Side-chain changes in a nanobody designed against Rrp4

The target was the S1 motif domain of exosome complex component Rrp4 from Thermoplasma volcanium.

Target sequence: GDKVIGKIIEVGPSTWTVDINSPYFAMLHMNDTPWRISSGDLKRYLNSGDYVYAKIMSVNEIKESWLTLK

Starting nanobody (VHH): QVQLVESGGGLVQAGGSLRLSCAASGFTVSERIMAWYRQAPGKQRELVAAIGSDKKLYYADFVKGRFTISRGNAKNTVYLQMNSLSVEDTAVYYCATTPTLIINFRKMYWGQGTQVTVSS

Computed backbone of the complex, before any changes:
């Protein structure tokens, strides 16, 4: 896991979409944060326009990077 | 107590360069996220550049390769080298830090700012 600084661009029910300055967006799942979050409540913790310093956990076969704040 | 003191701002002609410094006390700059923001008159503060504790870098799109953030760990200081300045870069520049992983206007500790004015 390399770390990246990414920008939250979309807040979904259980995931955030993160721009990591690459051709492909990254995803951050609510379970990969240090907070206990109910589905649909993600905006209370990170909203569009926030930046995060996150680690890349994996890259899937369609080039999506999955991030963690843990 | 966390303190950040910016210096190095001033008046410069378009195309010119400035190097901003941010002297930090109360924490070690290499152990935290350090960032530069700017605020032009009538606009909100916007993130310019950030450097993480493991040296990962972020630059806003408007930087377009013109600015470089770095750390001088021996002096506990963070720098912003600004080249090819244009009138649109005129703003008060703020050094900022957070003990968290979230880089966000509402969660940063701020310096008092240094004015950068670019004349045509």
């Amino acid at each position: 896991g390399d770390k990246v600084i990414g920008k939250i661009i979309e807040v979904g029910p259980s995931t955030w979409t993160v721009d990591i300055n690459s051709p492909y967006f990254a995803m951050l799942h609510m379970n990969d944060t240090p907070w206990r979050i109910s589905s649909g409540d993600l905006k209370r913790y990170l909203n569009s326009g926030d930046y995060v310093y996150a680690k890349i956990m994996s890259v899937n076969e369609i080039k999506e990077s999955w991030l963690t704040l843990k | 107590q966390v303190q950040l003191v910016e210096s190095g701002g001033g008046l410069v002609q378009a195309g010119g360069s400035l190097r901003l410094s941010c002297a930090a006390s109360g924490f070690t700059v290499s152990e935290r996220i350090m960032a530069w923001y700017r605020q032009a008159p009538g606009k909100q503060r916007e993130l310019v550049a950030a450097i993480g504790s493991d040296k990962k870098l972020y630059y806003a799109d408007f930087v377009k390769g013109r600015f470089t953030i770095s750390r001088g760990n021996a002096k506990n200081t963070v720098y912003l080298q600004m080249n090819s300045l244009s009138v649109e870069d005129t703003a008060v520049y703020y050094c900022a830090t957070t003990p968290t992983l979230i880089i966000n206007f509402r969660k940063m500790y701020w310096g008092q700012g240094t004015q950068v004015t670019v004349s045509s």

Every structure and every effect on binding described here came from computation, not from an experiment.

The first variant carried L57F, in the nanobody's CDR2 loop (residues are numbered sequentially along each chain). The starting design could not be placed reliably on the target, so L57 had no contacts to assign. Predicted affinity stayed about the same. The placement was still uncertain with phenylalanine, and the starting sequence remained the working design.

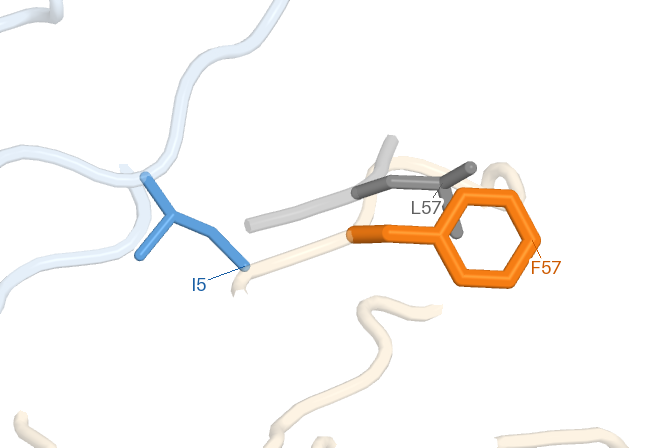
L57F near target I5, with the old side chain in gray, the new one in orange and the target residue in blue. Here and below, any dashes link polar atoms that lie close in one sampled model; the discussion ignores those that don't recur across predictions.

In CDR3, I102L exchanged an isoleucine with unknown partners for its isomer, moving the branch one carbon farther from the backbone. The mutation was predicted to impair binding and was dropped. This variant also lacked a dependable pose, so there were no contacts to explain the difference.

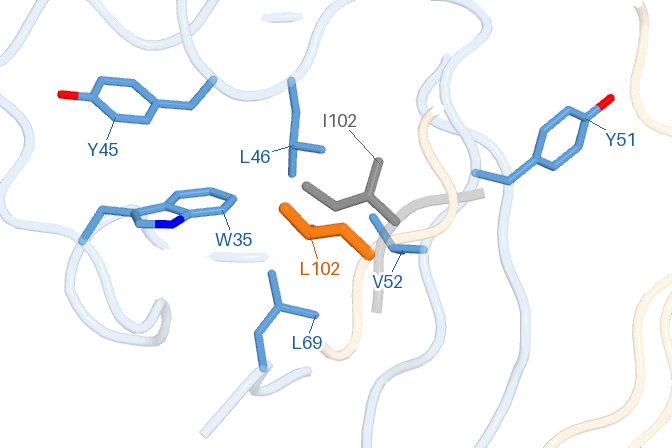
I102L with target W35, Y45, L46, Y51, V52 and L69.

N104S shortened a CDR3 asparagine, whose contacts were likewise undefined, to a serine. Predicted binding was essentially unchanged, and the asparagine stayed. With neither version settled on the target, the comparison said little about what this position needed.

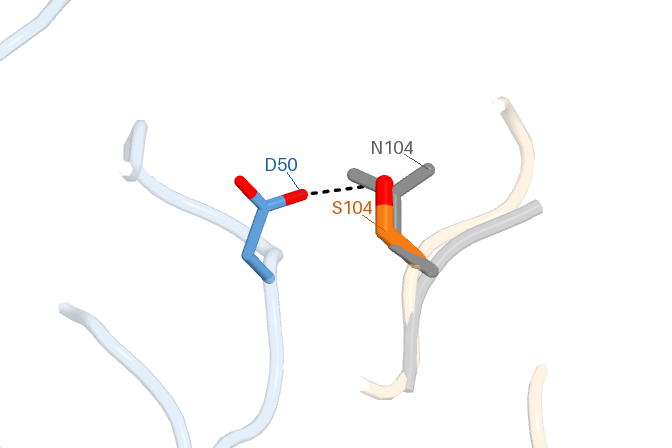
N104S beside target D50.

K56D reversed a charge in CDR2, where the lysine had no established partner. Predicted affinity rose sharply, and the variant became the working design. The nanobody now had a well-defined pose, in which D56 lay against target K3 and Y53 and formed a hydrogen bond with that tyrosine. A lysine here had probably been repelled by target K3, whereas the short, negative aspartate suited both the nearby positive charge and the hydrogen bond.

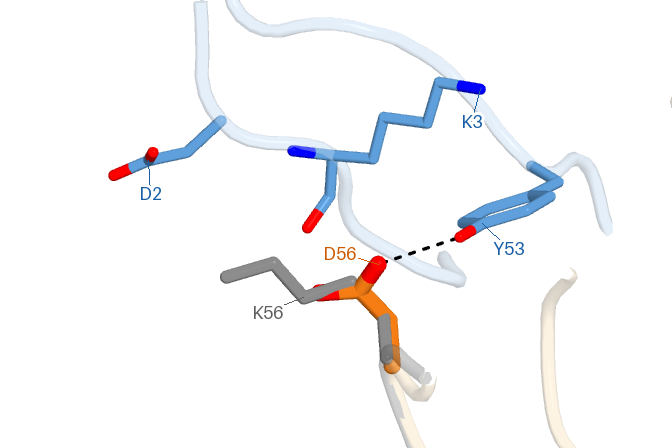
K56D with target D2, K3 and Y53.

D56F then put an aromatic ring in place of the aspartate that touched target K3 and hydrogen-bonded to target Y53. This variant was predicted to bind far more weakly, and its position on the target became uncertain. Phenylalanine has neither a charge nor a hydrogen-bonding group on its side chain, which suggested that aspartate had done more than remove an unfavorable lysine. D56 was kept.

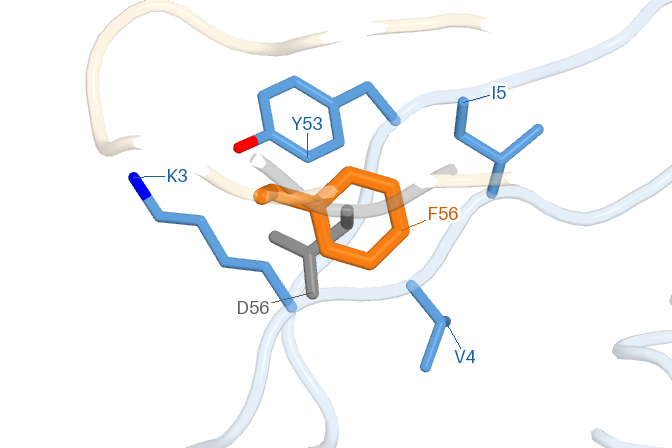
D56F with target K3, V4, I5 and Y53.

Y58G removed a CDR2 tyrosine that rested against target I5 and Y51 and made a hydrogen bond to the latter. Predicted affinity fell steeply, and no reliable pose remained. Glycine could replace neither the ring's surface nor its hydroxyl, and it may also have loosened the backbone. The working design retained Y58.

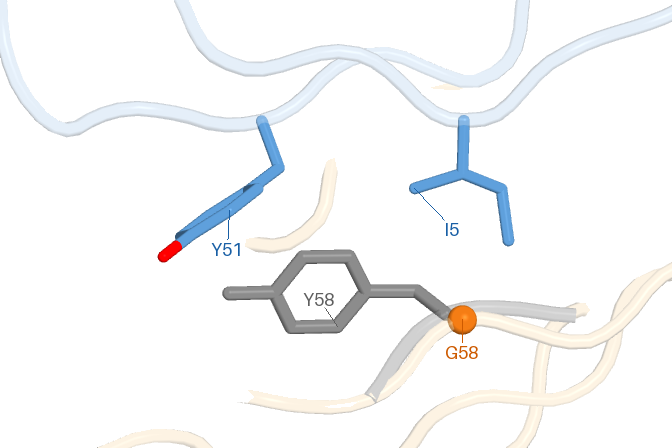
Y58G, laid onto the earlier design's pose, with target I5 and Y51.

I102Y enlarged a CDR3 residue that, in the working design, sat against the hydrophobic side chains of target W35 and L46. It was predicted to impair binding severely and was set aside. The tyrosine still touched target W35 but traded L46 for V52, while nanobody S53 gained a backbone hydrogen bond to target Y53. A long ring with a polar tip was probably a poor fit for this nonpolar patch.

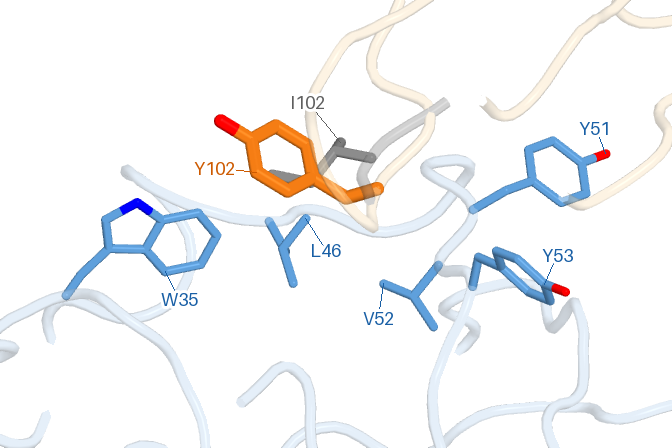
I102Y with target W35, L46, Y51, V52 and Y53.

G52L added a branched side chain to a CDR2 glycine that only grazed target I5 and Y53. The variant was predicted to bind much more weakly, so the glycine stayed. The leucine version could not be positioned with confidence. One possible reason was that the glycine's light contact reflected a close approach, with little room to fill.

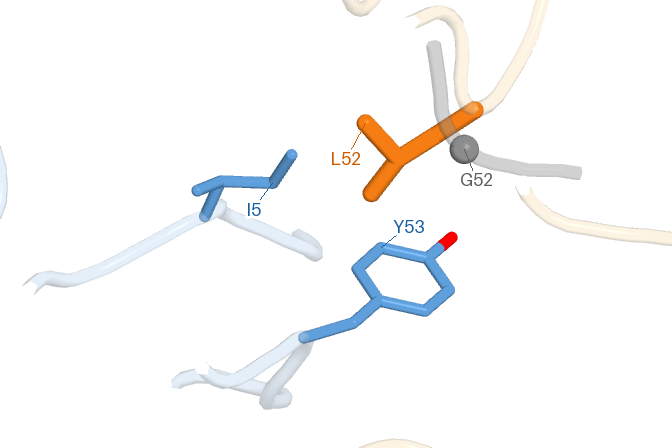
G52L between target I5 and Y53.

G52F replaced the same lightly touching glycine with a flat ring. Predicted affinity fell, though less than with leucine, and the mutation was not kept. F52 pressed against target I5 and Y53, nanobody S53 gained contact and a hydrogen bond with target Y53, and nanobody D56 reached target I5. In exchange, nanobody I33 lost target Y53, and nanobody D54 lost its contact and salt bridge with target K3. The interface apparently rearranged to admit the ring, at a cost greater than the gain.

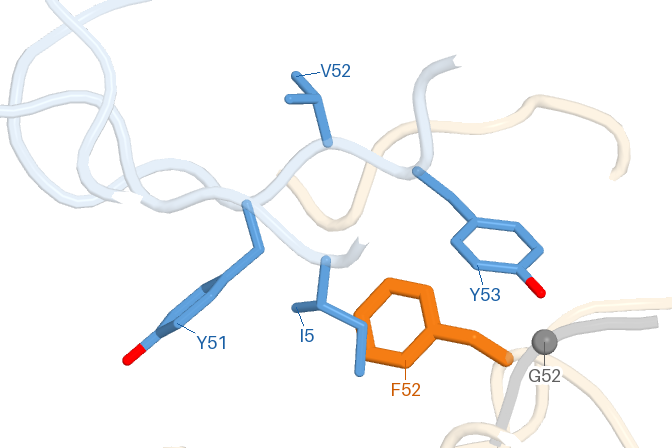
G52F with target I5, Y51, V52 and Y53.

Back in CDR3, I102F substituted a wholly nonpolar ring for the isoleucine lying on target W35 and L46. Predicted affinity fell a long way, leaving the working design as it was. Phenylalanine kept both partners and added target P34 and L69, but nanobody D54 no longer lay against target K3. Since both aromatic residues fared badly here, bulk seemed a likelier problem than tyrosine's hydroxyl alone.

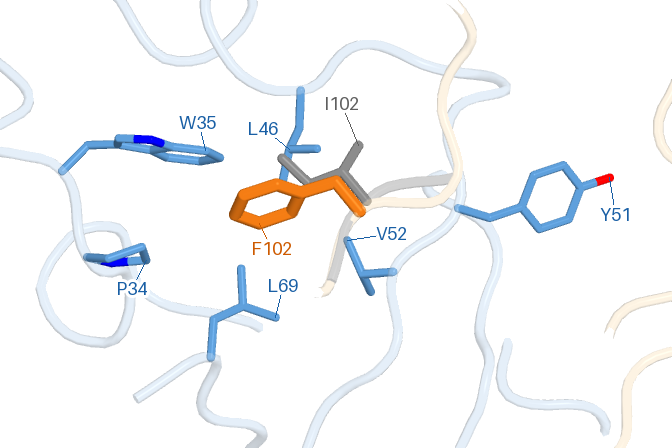
I102F with target P34, W35, L46, Y51, V52 and L69.

G52E introduced a negative charge where the CDR2 glycine brushed target I5 and Y53. It was predicted to impair binding greatly and was discarded. The complex lost its defined arrangement, perhaps because glutamate both crowded the site and forced a charge against largely nonpolar surface. Aliphatic, aromatic and acidic side chains had now all done worse than glycine.

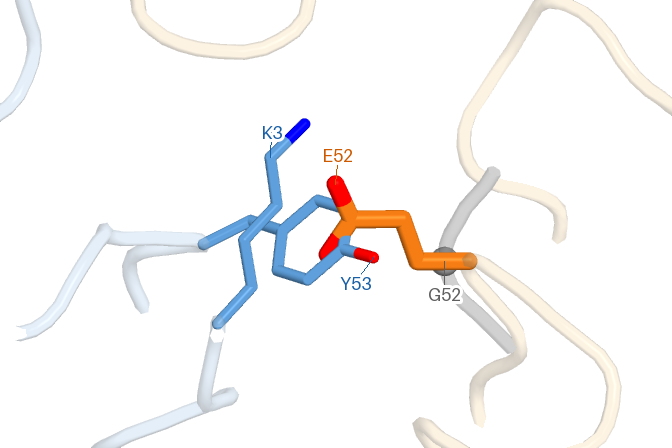
G52E, laid onto the earlier design's pose, with target K3 and Y53.

A50G took the methyl group off a CDR2 alanine that made only marginal contact with target I5. The variant was predicted to bind far more weakly, and alanine was retained. Glycine kept the marginal contact and nanobody I103 gained one with target I5, so the contacts did not explain the loss. The methyl may have helped support the nanobody's own binding surface.

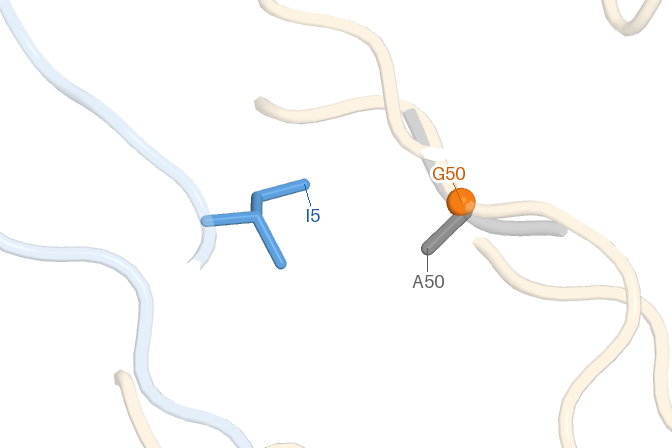
A50G near target I5.

D56E lengthened the aspartate next to target K3 and Y53 by one carbon while preserving its charge. Predicted affinity fell, and D56 again stayed. Glutamate touched the same residues and kept the hydrogen bond, and nanobody S53 added a backbone hydrogen bond to target Y53. No lost contact accounted for the result, but the longer, more flexible side chain may have been costlier to hold in place. Both acids supported a defined pose, unlike lysine or phenylalanine.

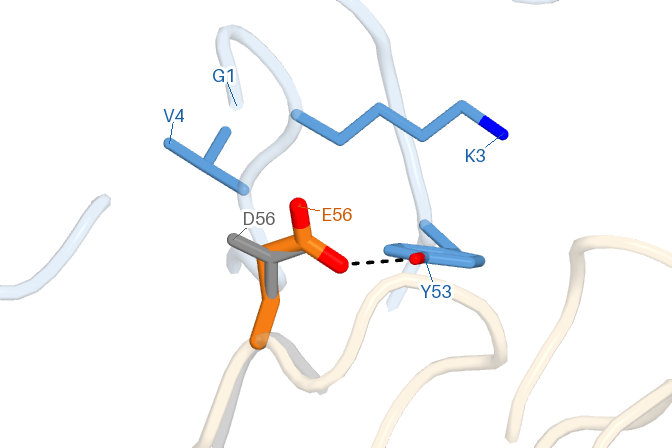
D56E with target G1, K3, V4 and Y53.

I102V trimmed one carbon from the CDR3 isoleucine that contacted target W35 and L46. The mutation was predicted to improve binding and joined K56D in the working design. Valine held on to both partners with less bulk. Like isoleucine, it branches right next to the backbone, and a preference for that compact shape would fit the losses with both aromatics, as well as the earlier loss with leucine in the starting design.

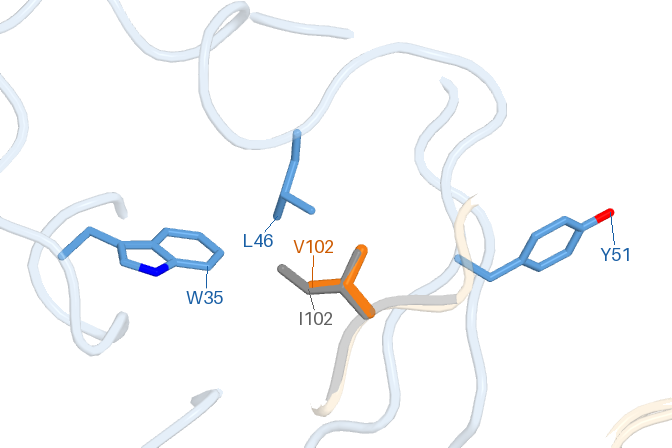
I102V with target W35, L46 and Y51.

L101Y altered the neighboring CDR3 leucine, which lay against target Y53 and L69 and shared a main-chain hydrogen bond with that tyrosine. Predicted affinity fell sharply, so the leucine was kept. Y101 preserved the hydrogen bond and the contact with target Y53 but lost target L69. The rigid ring probably could not fit against both residues as leucine had.

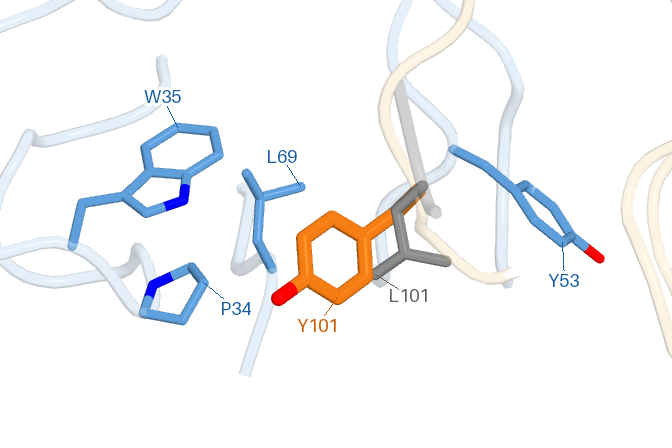
L101Y with target P34, W35, Y53 and L69.

K107S placed a small, neutral residue at a CDR3 position where lysine had no persistent contact with the target. This variant was predicted to bind more tightly and became the working design. Serine made no lasting contact either, so direct interactions offered no explanation. An indirect effect on the loop's shape or the nanobody's overall charge was possible.

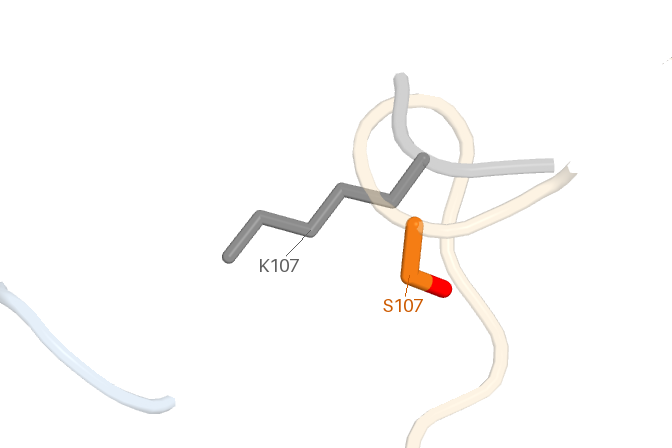
K107S, with no target residue close enough to be drawn.

N104T changed the CDR3 asparagine that now touched target D50 and hydrogen-bonded to it. The mutation was predicted to impair binding heavily and was not carried forward. Threonine still touched target D50, but the hydrogen bond was gone, probably because its hydroxyl could not reach as far as the asparagine amide. Serine, which is also short, had made little difference here, but in a design with no settled interface to disrupt.

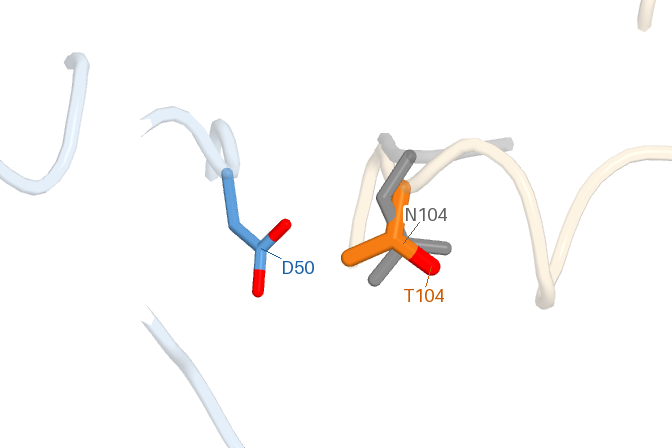
N104T beside target D50.

The best design overall carried K56D+I102V+K107S. It was predicted to bind far more tightly than the starting nanobody, with a confidently modelled interface.

Its sequence: QVQLVESGGGLVQAGGSLRLSCAASGFTVSERIMAWYRQAPGKQRELVAAIGSDKDLYYADFVKGRFTISRGNAKNTVYLQMNSLSVEDTAVYYCATTPTLVINFRSMYWGQGTQVTVSS

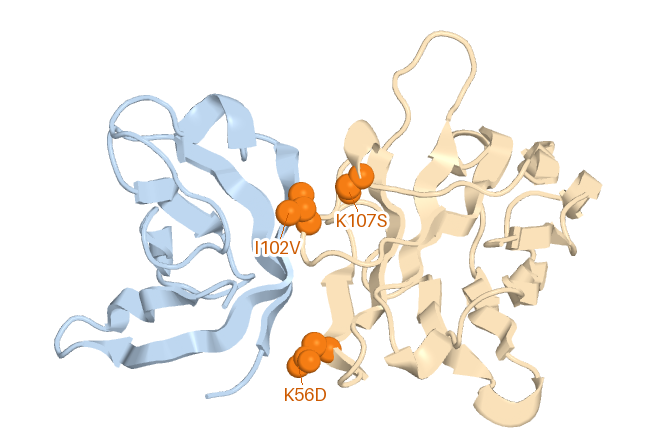
The whole final complex, with the target in pale blue, the nanobody in pale orange and the side chains that differ from the start as orange spheres.

Taken together, the predictions favored a binder that gripped the target strand from D50 to Y53 with both CDR2 and CDR3. In CDR2, they favored a short acid at position 56, beside target K3 and hydrogen-bonded to target Y53, and a tyrosine at 58 against target I5 and Y51. Nanobody D54 added a salt bridge to target K3 and a backbone hydrogen bond to target Y53. Glycine at 52 and alanine at 50 were best left alone, despite how little they touched.

In CDR3, the backbones of L101 and I103 paired with those of target Y53 and Y51, respectively. The preferred side chains were leucine at 101 to reach target Y53 and L69, a compact valine at 102 against target W35 and L46, and asparagine at 104 to hydrogen-bond with target D50. Serine did better than lysine at 107, outside the contact surface. Nanobody R106 formed a salt bridge with target D50, while I33 in CDR1 and L47 in the framework covered target Y53 and Y51, although these three, like D54 and I103, were never varied.

The predictions argued against lysine or phenylalanine at nanobody position 56, aromatic rings at 101 or 102, bulky or acidic side chains at 52, glycine at 50 or 58, and threonine at 104. Touching more of the target was no guarantee of higher predicted affinity, which was best served by side chains whose size, charge and reach matched their partners.